A binder at this site must satisfy exposed carboxylates and backbone groups, which are costly to strip of water, while covering the nonpolar side chains between them. The target is an HTH HARE-type domain-containing protein from Hungatella hathewayi, and the binder is a nanobody. Every structure and binding outcome here is computed, and none is measured.

Target sequence: MGYSFLDLAKEVLEYESIPLSVEEIWEAAGRNGLLEKLSSSGTPPFRTLSARIYVDLKNNQDTIFEQVSKRPAKFFLKGQTAGL

Starting nanobody: QVQLVESGGGVVQTGDSLMLSCTVSGHSIEGHSMGWFRQTPRKQREFVAAITGILDRPIYGNSVKGRFTVSRDNAKNMVYLRMNSLKPEDTAVYFCAVARPGGLPITSPERYAYWGQGTQVTVSS

Predicted structure:
Amino acid sequence: MGYSFLDLAKEVLEYESIPLSVEEIWEAAGRNGLLEKLSSSGTPPFRTLSARIYVDLKNNQDTIFEQVSKRPAKFFLKGQTAGL
Amino acid sequence: QVQLVESGGGVVQTGDSLMLSCTVSGHSIEGHSMGWFRQTPRKQREFVAAITGILDRPIYGNSVKGRFTVSRDNAKNMVYLRMNSLKPEDTAVYFCAVARPGGLPITSPERYAYWGQGTQVTVSS
């Protein structure tokens, strides 16, 4: 498979280097031209990114992501939130 | 040959304000997180503030939160640090830096690829 929603989230988090909500990840991806790297079947909905992150956290033993807060829900790269 | 040049340092009194500027040449700062760090002779480089490259989110060290403001001007390729309510413990050499993308936090000096030579800020009591 090509460029995934999780690849997009990883790239955004690597550039911004702070925990972000899914809405912020989506916004940054739009500003940085990353949305067009996804599927050519049309504009994917924001809720697909959210669903893919949560499914990865739940089901992927090797996830690179972690949820660092709940209200608001924010995500970062696993093991990198110390001192933020 | 990327160069960062800080300016605006000097000697001020407790309670004063000061504005530092960082001019970057040889590299566009647009899309890159920018950081400010400071160092005294006997301490490791301390994180002061940063501004993220895509969303322009400011992040502050605990010791400066509420007193300092970071901002950027991508068109001028400049980053600023406005320092209000200065204290003697703010005395240090202040450095600006351009981040590389990666997994390290924005507060980590290892995240930053290019550094300025620094400008001295001295706050008298």
């Amino acid at each position: 498979m090509g460029y995934s929603f999780l690849d997009l989230a990883k790239e955004v988090l690597e550039y911004e280097s702070i925990p972000l909500s899914v809405e912020e990840i989506w916004e940054a991806a739009g500003r940085n031209g990353l949305l067009e790297k996804l599927s050519s079947s049309g504009t994917p909905p924001f809720r697909t990114l959210s669903a893919r992150i949560y499914v990865d956290l739940k089901n992927n033993q090797d996830t690179i992501f972690e949820q660092v807060s709940k209200r608001p829900a924010k995500f970062f790269l696993k093991g990198q939130t110390a001192g933020l | 040959q990327v160069q960062l040049v800080e300016s605006g340092g000097g000697v001020v009194q407790t309670g004063d304000s000061l504005m530092l500027s960082c001019t970057v040449s040889g590299h566009s700062i647009e899309g890159h997180s920018m950081g400010w760090f400071r160092q005294t002779p006997r301490k490791q480089r301390e994180f002061v503030a940063a501004i993220t490259g895509i969303l322009d989110r400011p992040i502050y060290g605990n010791s400066v939160k509420g007193r300092f403001t970071v901002s950027r001007d991508n068109a001028k390729n400049m980053v600023y640090l406005r320092m209000n309510s200065l204290k003697p413990e703010d005395t240090a050499v202040y450095f600006c830096a351009v981040a590389r993308p990666g997994g390290l936090p924005i507060t980590s000096p290892e995240r930053y690829a290019y550094w300025g030579q620094g400008t001295q800020v001295t706050v008298s009591s």

Numbering is sequential along each chain rather than by an antibody scheme. Each mutant alters the working design, the best nanobody so far, and is compared with it.

The first mutant combines T52N and I59K in CDR2. Thr52 hydrogen-bonds to target Glu16 and rests against it and Ile18, which binder Ile59 also touches. This variant is predicted to bind far worse, with no reliable pose. Both swaps add polarity beside Ile18, a plausible but unseparated cause.

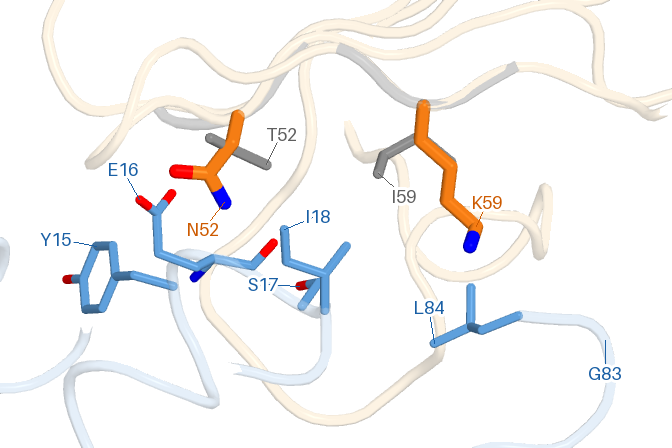
T52N and I59K on the earlier pose near target Glu16 and Ile18, with old side chains gray, new ones orange and target residues blue. In every panel, a dashed line is a polar contact in that particular model; a bond that most other predictions lack is treated as absent in the text.

I54D is paired with P101K. Ile54 lies against target Glu16, Ala28, Arg31 and Asn32, while Pro101 in CDR3 meets Tyr15. The computed verdict is strongly destabilizing for binding, and no convincing complex forms. Asp54 would bring a carboxylate close to Glu16, though Lys101 may also contribute.

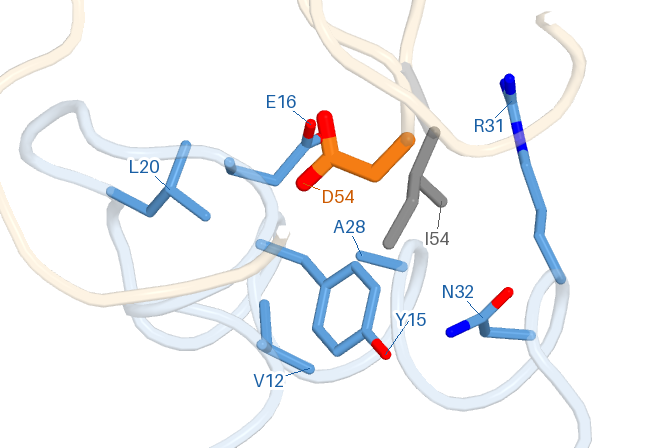
I54D on the earlier pose, near target Glu16, Ala28 and Arg31.

Next come R57M and L104G. Arg57 contacts target Ile18 and forms a salt bridge with Glu24, but sits near the like-charged Lys74; Leu104 only grazes Ser17 and Gln80. The pair appears favorable to predicted binding and enters the working design. Met57 covers target Ile18, Leu20 and Glu24, and the Gly104 backbone hydrogen-bonds to Gln80. Binder Ile54 also reaches Tyr15, and Thr107 bonds to the target's Gly83 backbone. Better nonpolar contact, less repulsion and a closer CDR3 approach may together outweigh the lost salt bridge.

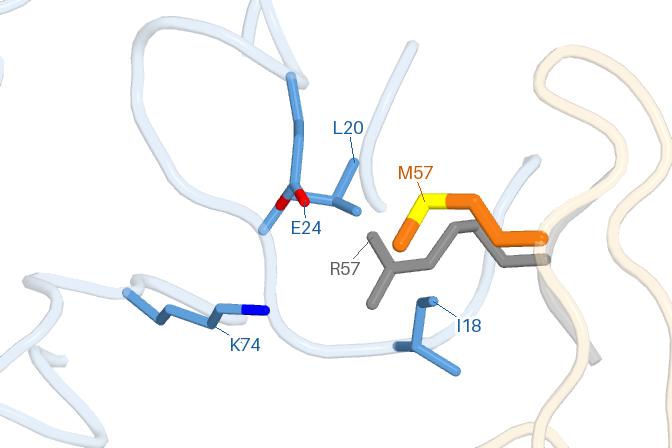
R57M beside target Ile18, Leu20, Glu24 and Lys74.

I59T and P101V replace residues lying on target Ile18 and Tyr15, respectively. Against the working design, they sharply lower predicted affinity and leave the pose uncertain. A hydroxyl beside Ile18 or a loop freed of its proline could be responsible.

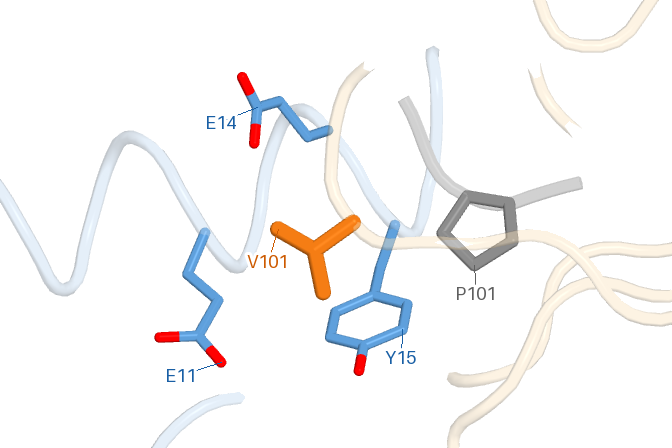
P101V near target Glu14 and Tyr15.

I54V and L55P alter adjacent residues that both bond to target Glu16 through their backbones, with Leu55 also lying along Glu24, Glu27, Ala28 and Arg31. The mutant is expected to bind far worse, and its placement is unresolved. Proline has no backbone NH to offer Glu16, and valine offers less surface, so either could matter.

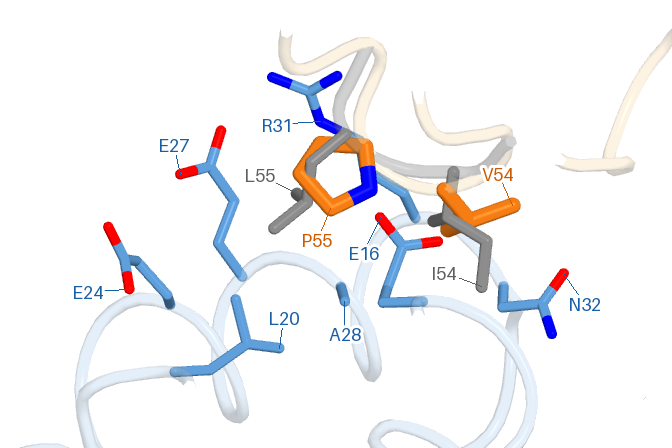
I54V and L55P on the earlier pose, near target Glu16, Ala28 and Arg31.

T52Y accompanies G103T. Thr52 sits against target Glu16 and Ile18, whereas Gly103 skims Glu14, Leu77 and Gln80. The prediction is a large destabilization of binding, without a dependable pose. Both swaps add bulk where room may be scarce.

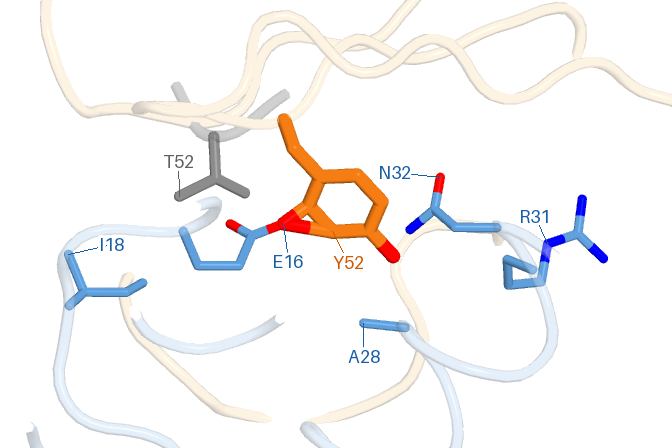
T52Y near target Glu16 and Ile18.

S33P, in CDR1, removes a hydroxyl that bonds to the backbone of target Tyr15. In the model the swap is favorable to binding, and it is carried forward. Pro33 only brushes target Tyr15, Glu16 and Ser17, and binder Pro101 loses its packing on Tyr15. The contacts do not explain the gain, although proline may stiffen the loop usefully.

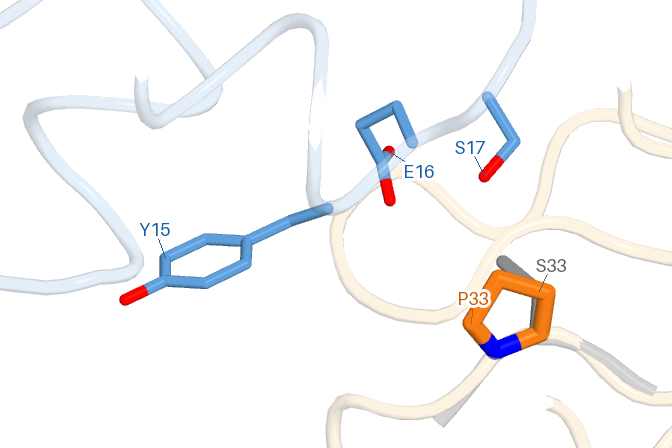
S33P beside target Tyr15, Glu16 and Ser17.

T52H and G53H change neighbors that hydrogen-bond to target Glu16, the glycine through its backbone. Predicted affinity falls far below that of the working design. His52 retains the Glu16 bond and Ile18 contact, but His53 makes no lasting contact and the nanobody docks differently. The loop may be unable to fit two rings in its original position.

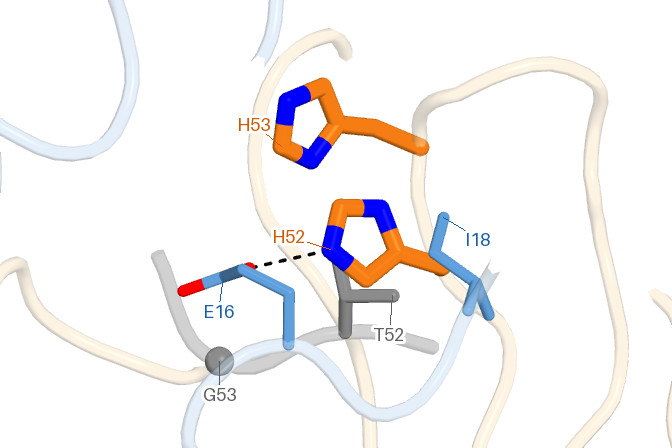
T52H and G53H near target Glu16 and Ile18.

L55F is combined with R111M. Leu55 lines the target helix from Glu24 to Arg31, and Arg111 hydrogen-bonds to target Ser17 and the Glu14 backbone. This variant is modelled as binding far worse, with no trustworthy pose. Methionine cannot donate those bonds, and phenylalanine may crowd the helix.

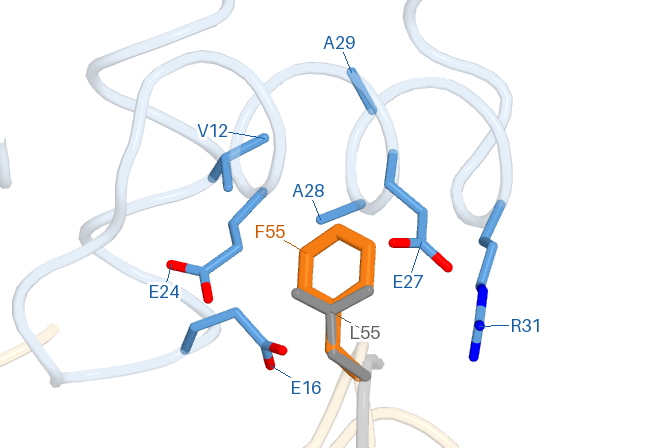
L55F on the earlier pose, near target Glu24, Glu27, Ala28 and Arg31.

G53N and P105Q replace the glycine bonded to target Glu16 and a proline resting on Gln80 and Leu84. The computed effect on binding is strongly destabilizing. Gln105 bonds to the target backbone from Gln80 to Ala82, and Leu55 gains contact with Glu16. However, Asn53 loses the Glu16 bond, and binder Thr107 and Arg111 lose theirs to Gly83 and Glu14. The new bonds apparently fail to repay those displaced.

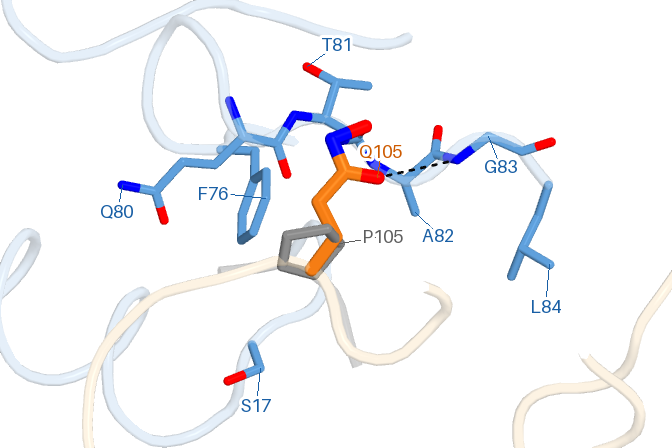
P105Q near target Gln80, Thr81, Ala82 and Leu84.

T52P and I106L affect two residues touching target Ile18; Thr52 also bonds to Glu16, and Ile106 pairs backbone to backbone with Ser17. The combination appears highly unfavorable to predicted binding and yields no settled pose. Proline removes the hydroxyl available to Glu16, while leucine's different branching may disturb the fit.

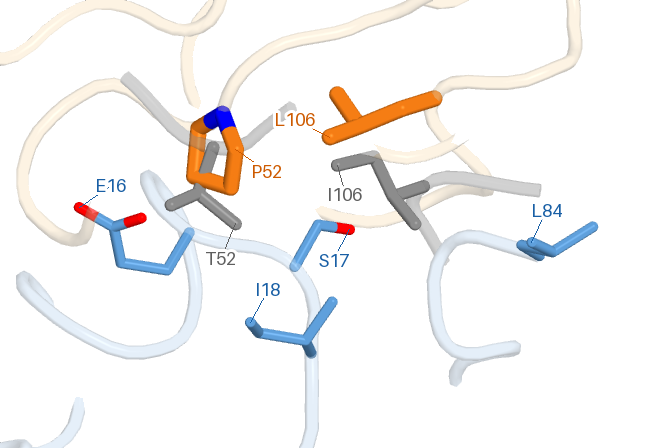
T52P and I106L near target Glu16, Ser17 and Ile18.

D56G and I59V change an aspartate with no persistent target contact and the isoleucine on target Ile18. They raise predicted affinity, and both join the working design. Gly56 lightly touches target Glu16, and Val59 only just reaches Ile18. With so little contact, the benefit may come from removing negative charge near an acidic surface or easing the CDR2 turn, but neither swap is isolated.

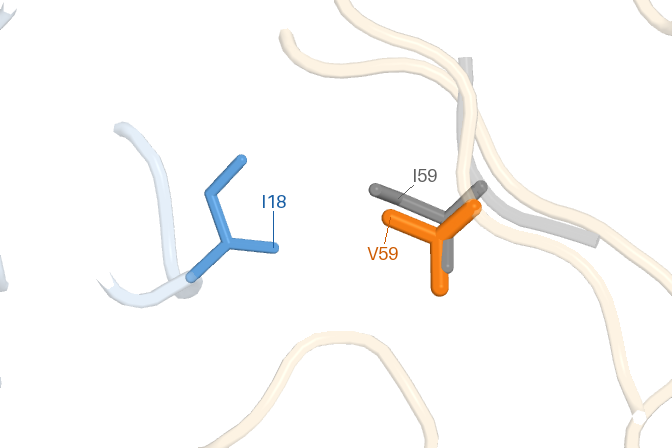
I59V beside target Ile18.

I54N and L55N put amides in place of the aliphatic pair covering target Ala28 and Arg31. The mutant is predicted to bind far worse and cannot be placed with confidence. Asparagine could preserve the backbone bonds to Glu16, but probably not the nonpolar cover around them.

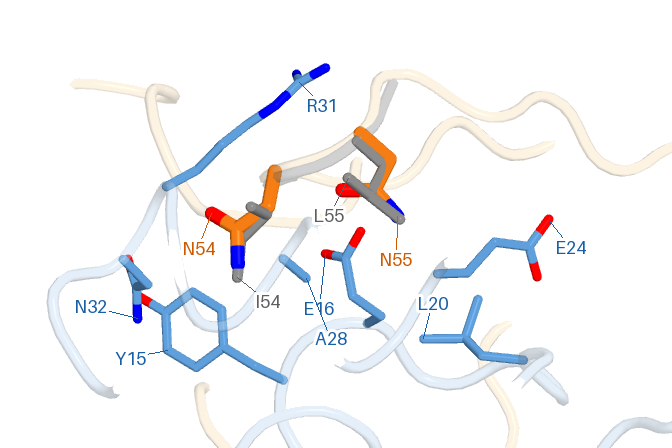
I54N and L55N on the earlier pose, near target Glu16, Ala28 and Arg31.

P33K replaces the proline that brushes target Tyr15, Glu16 and Ser17. The modelled verdict is strongly destabilizing for binding. Lys33 bonds to the Tyr15 backbone and lies on Ser17, and Leu55 reaches target Leu20. Yet CDR3 loses the Gly104 bond to Gln80, the Pro105 contact with Leu84 and the Ile106 pairing with Ser17, suggesting that the long side chain displaces that loop.

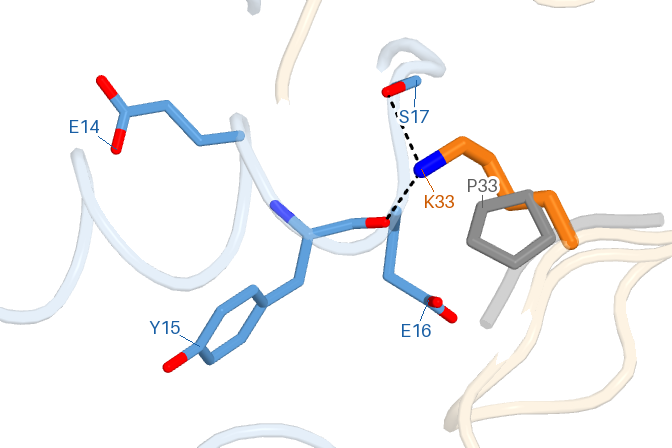
P33K beside target Tyr15, Glu16 and Ser17.

G53S and P105S introduce hydroxyls at residues contacting target Glu16 and Leu84, respectively. The pair appears unfavorable to predicted binding. Ser53 keeps the backbone bond to Glu16 and adds another, Ser105 stays on Leu84 while bonding to the Ala82 backbone, and Val59 settles onto Ile18. These contacts do not account for the decline, which may reflect the backbone preferences of glycine and proline.

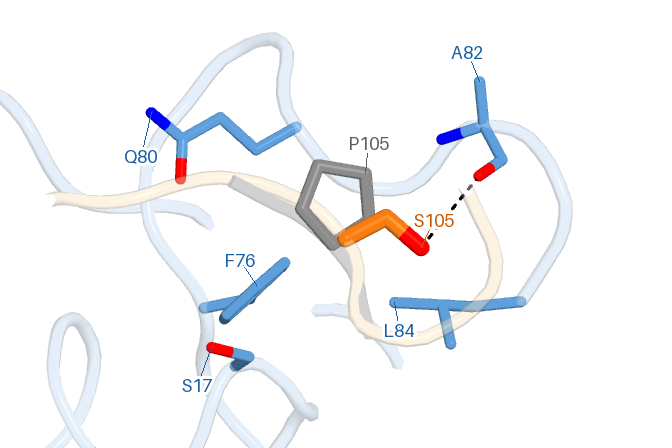
P105S near target Ala82 and Leu84.

L55F is next paired with G104H. Leu55 lies along the target helix at Ala28, and the Gly104 backbone now bonds to both Ser17 and Gln80. Computed affinity drops far below baseline, with no credible pose. Either ring could obstruct a close approach, and phenylalanine's own effect remains unseparated.

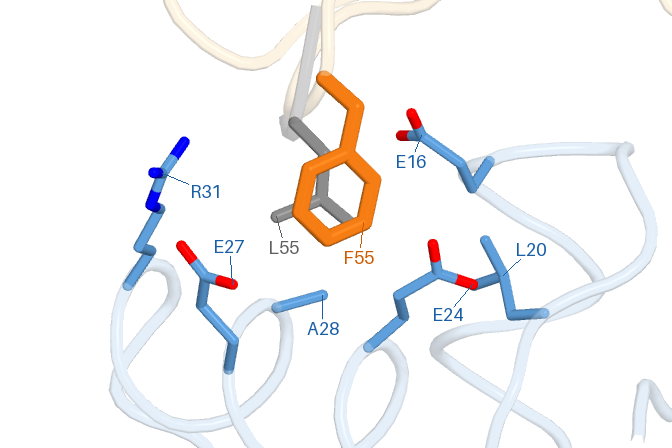
L55F near target Glu24, Glu27, Ala28 and Arg31.

P33Y and I54E change the proline near target Ser17 and the isoleucine nestled among Tyr15, Glu16, Ala28, Arg31 and Asn32. This variant is expected to bind far worse, and its docking is indeterminate. Glu54 may be repelled by Glu16 despite the nearby Arg31, while Tyr33 may crowd CDR3.

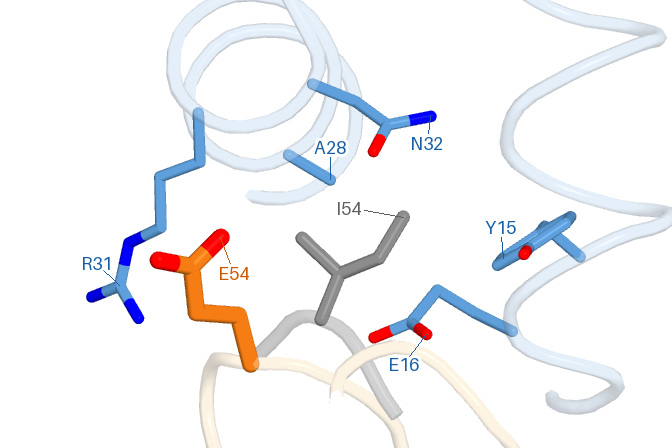
I54E on the earlier pose, near target Glu16 and Arg31.

H32Y and R111Y replace a histidine without stable target contact and the arginine bonded to target Glu14 and Ser17. The predicted effect is destabilizing for binding. Neither tyrosine engages the target steadily, and Gly104 loses its bond to Gln80. Loss of the arginine's bonds is the likelier cause, though it is not tested alone.

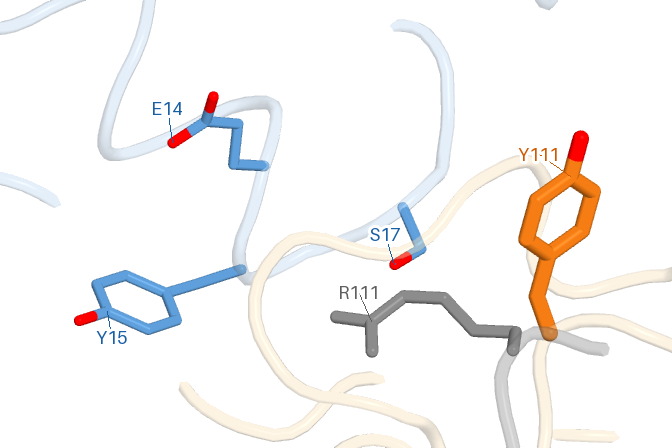
R111Y near target Glu14, Tyr15 and Ser17.

The best design overall carries S33P, D56G, R57M, I59V and L104G. It is predicted to bind far better than the starting nanobody, with a confidently modelled interface.

Final nanobody: QVQLVESGGGVVQTGDSLMLSCTVSGHSIEGHPMGWFRQTPRKQREFVAAITGILGMPVYGNSVKGRFTVSRDNAKNMVYLRMNSLKPEDTAVYFCAVARPGGGPITSPERYAYWGQGTQVTVSS

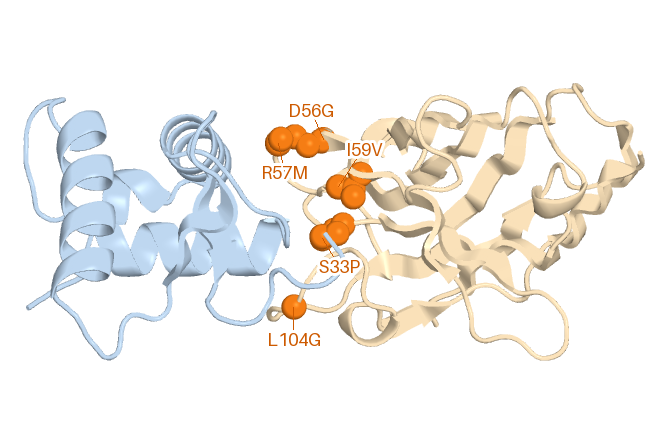
The final complex, with the target pale blue, the binder pale orange and side chains that differ from the start as orange spheres.

The predictions favor a CDR2 that surrounds target Glu16 with hydrogen bonds from Thr52 and the backbones of Gly53, Ile54 and Leu55. Aliphatic side chains at binder positions 54 and 55 cover the helix around target Ala28 and Arg31, and uncharged Met57 spans target Ile18 and Leu20. In CDR3, they favor Gly104 and Ile106 for backbone bonds to target Ser17, Pro105 and Thr107 against target Leu84, and Arg111 as a donor to target Ser17 and the Glu14 backbone. Compact residues suit the periphery, with proline at binder position 33, glycine at 56 and valine at 59.

The predictions disfavor bulk at binder positions 33, 52, 53 and 104, polar or acidic replacements at 54 and 55, polar residues at 59, and loss of Arg111, although most of this evidence comes from paired swaps. Extra hydrogen bonds alone bring no predicted benefit in these mutants, and preserving the close fit of both loops appears to matter more.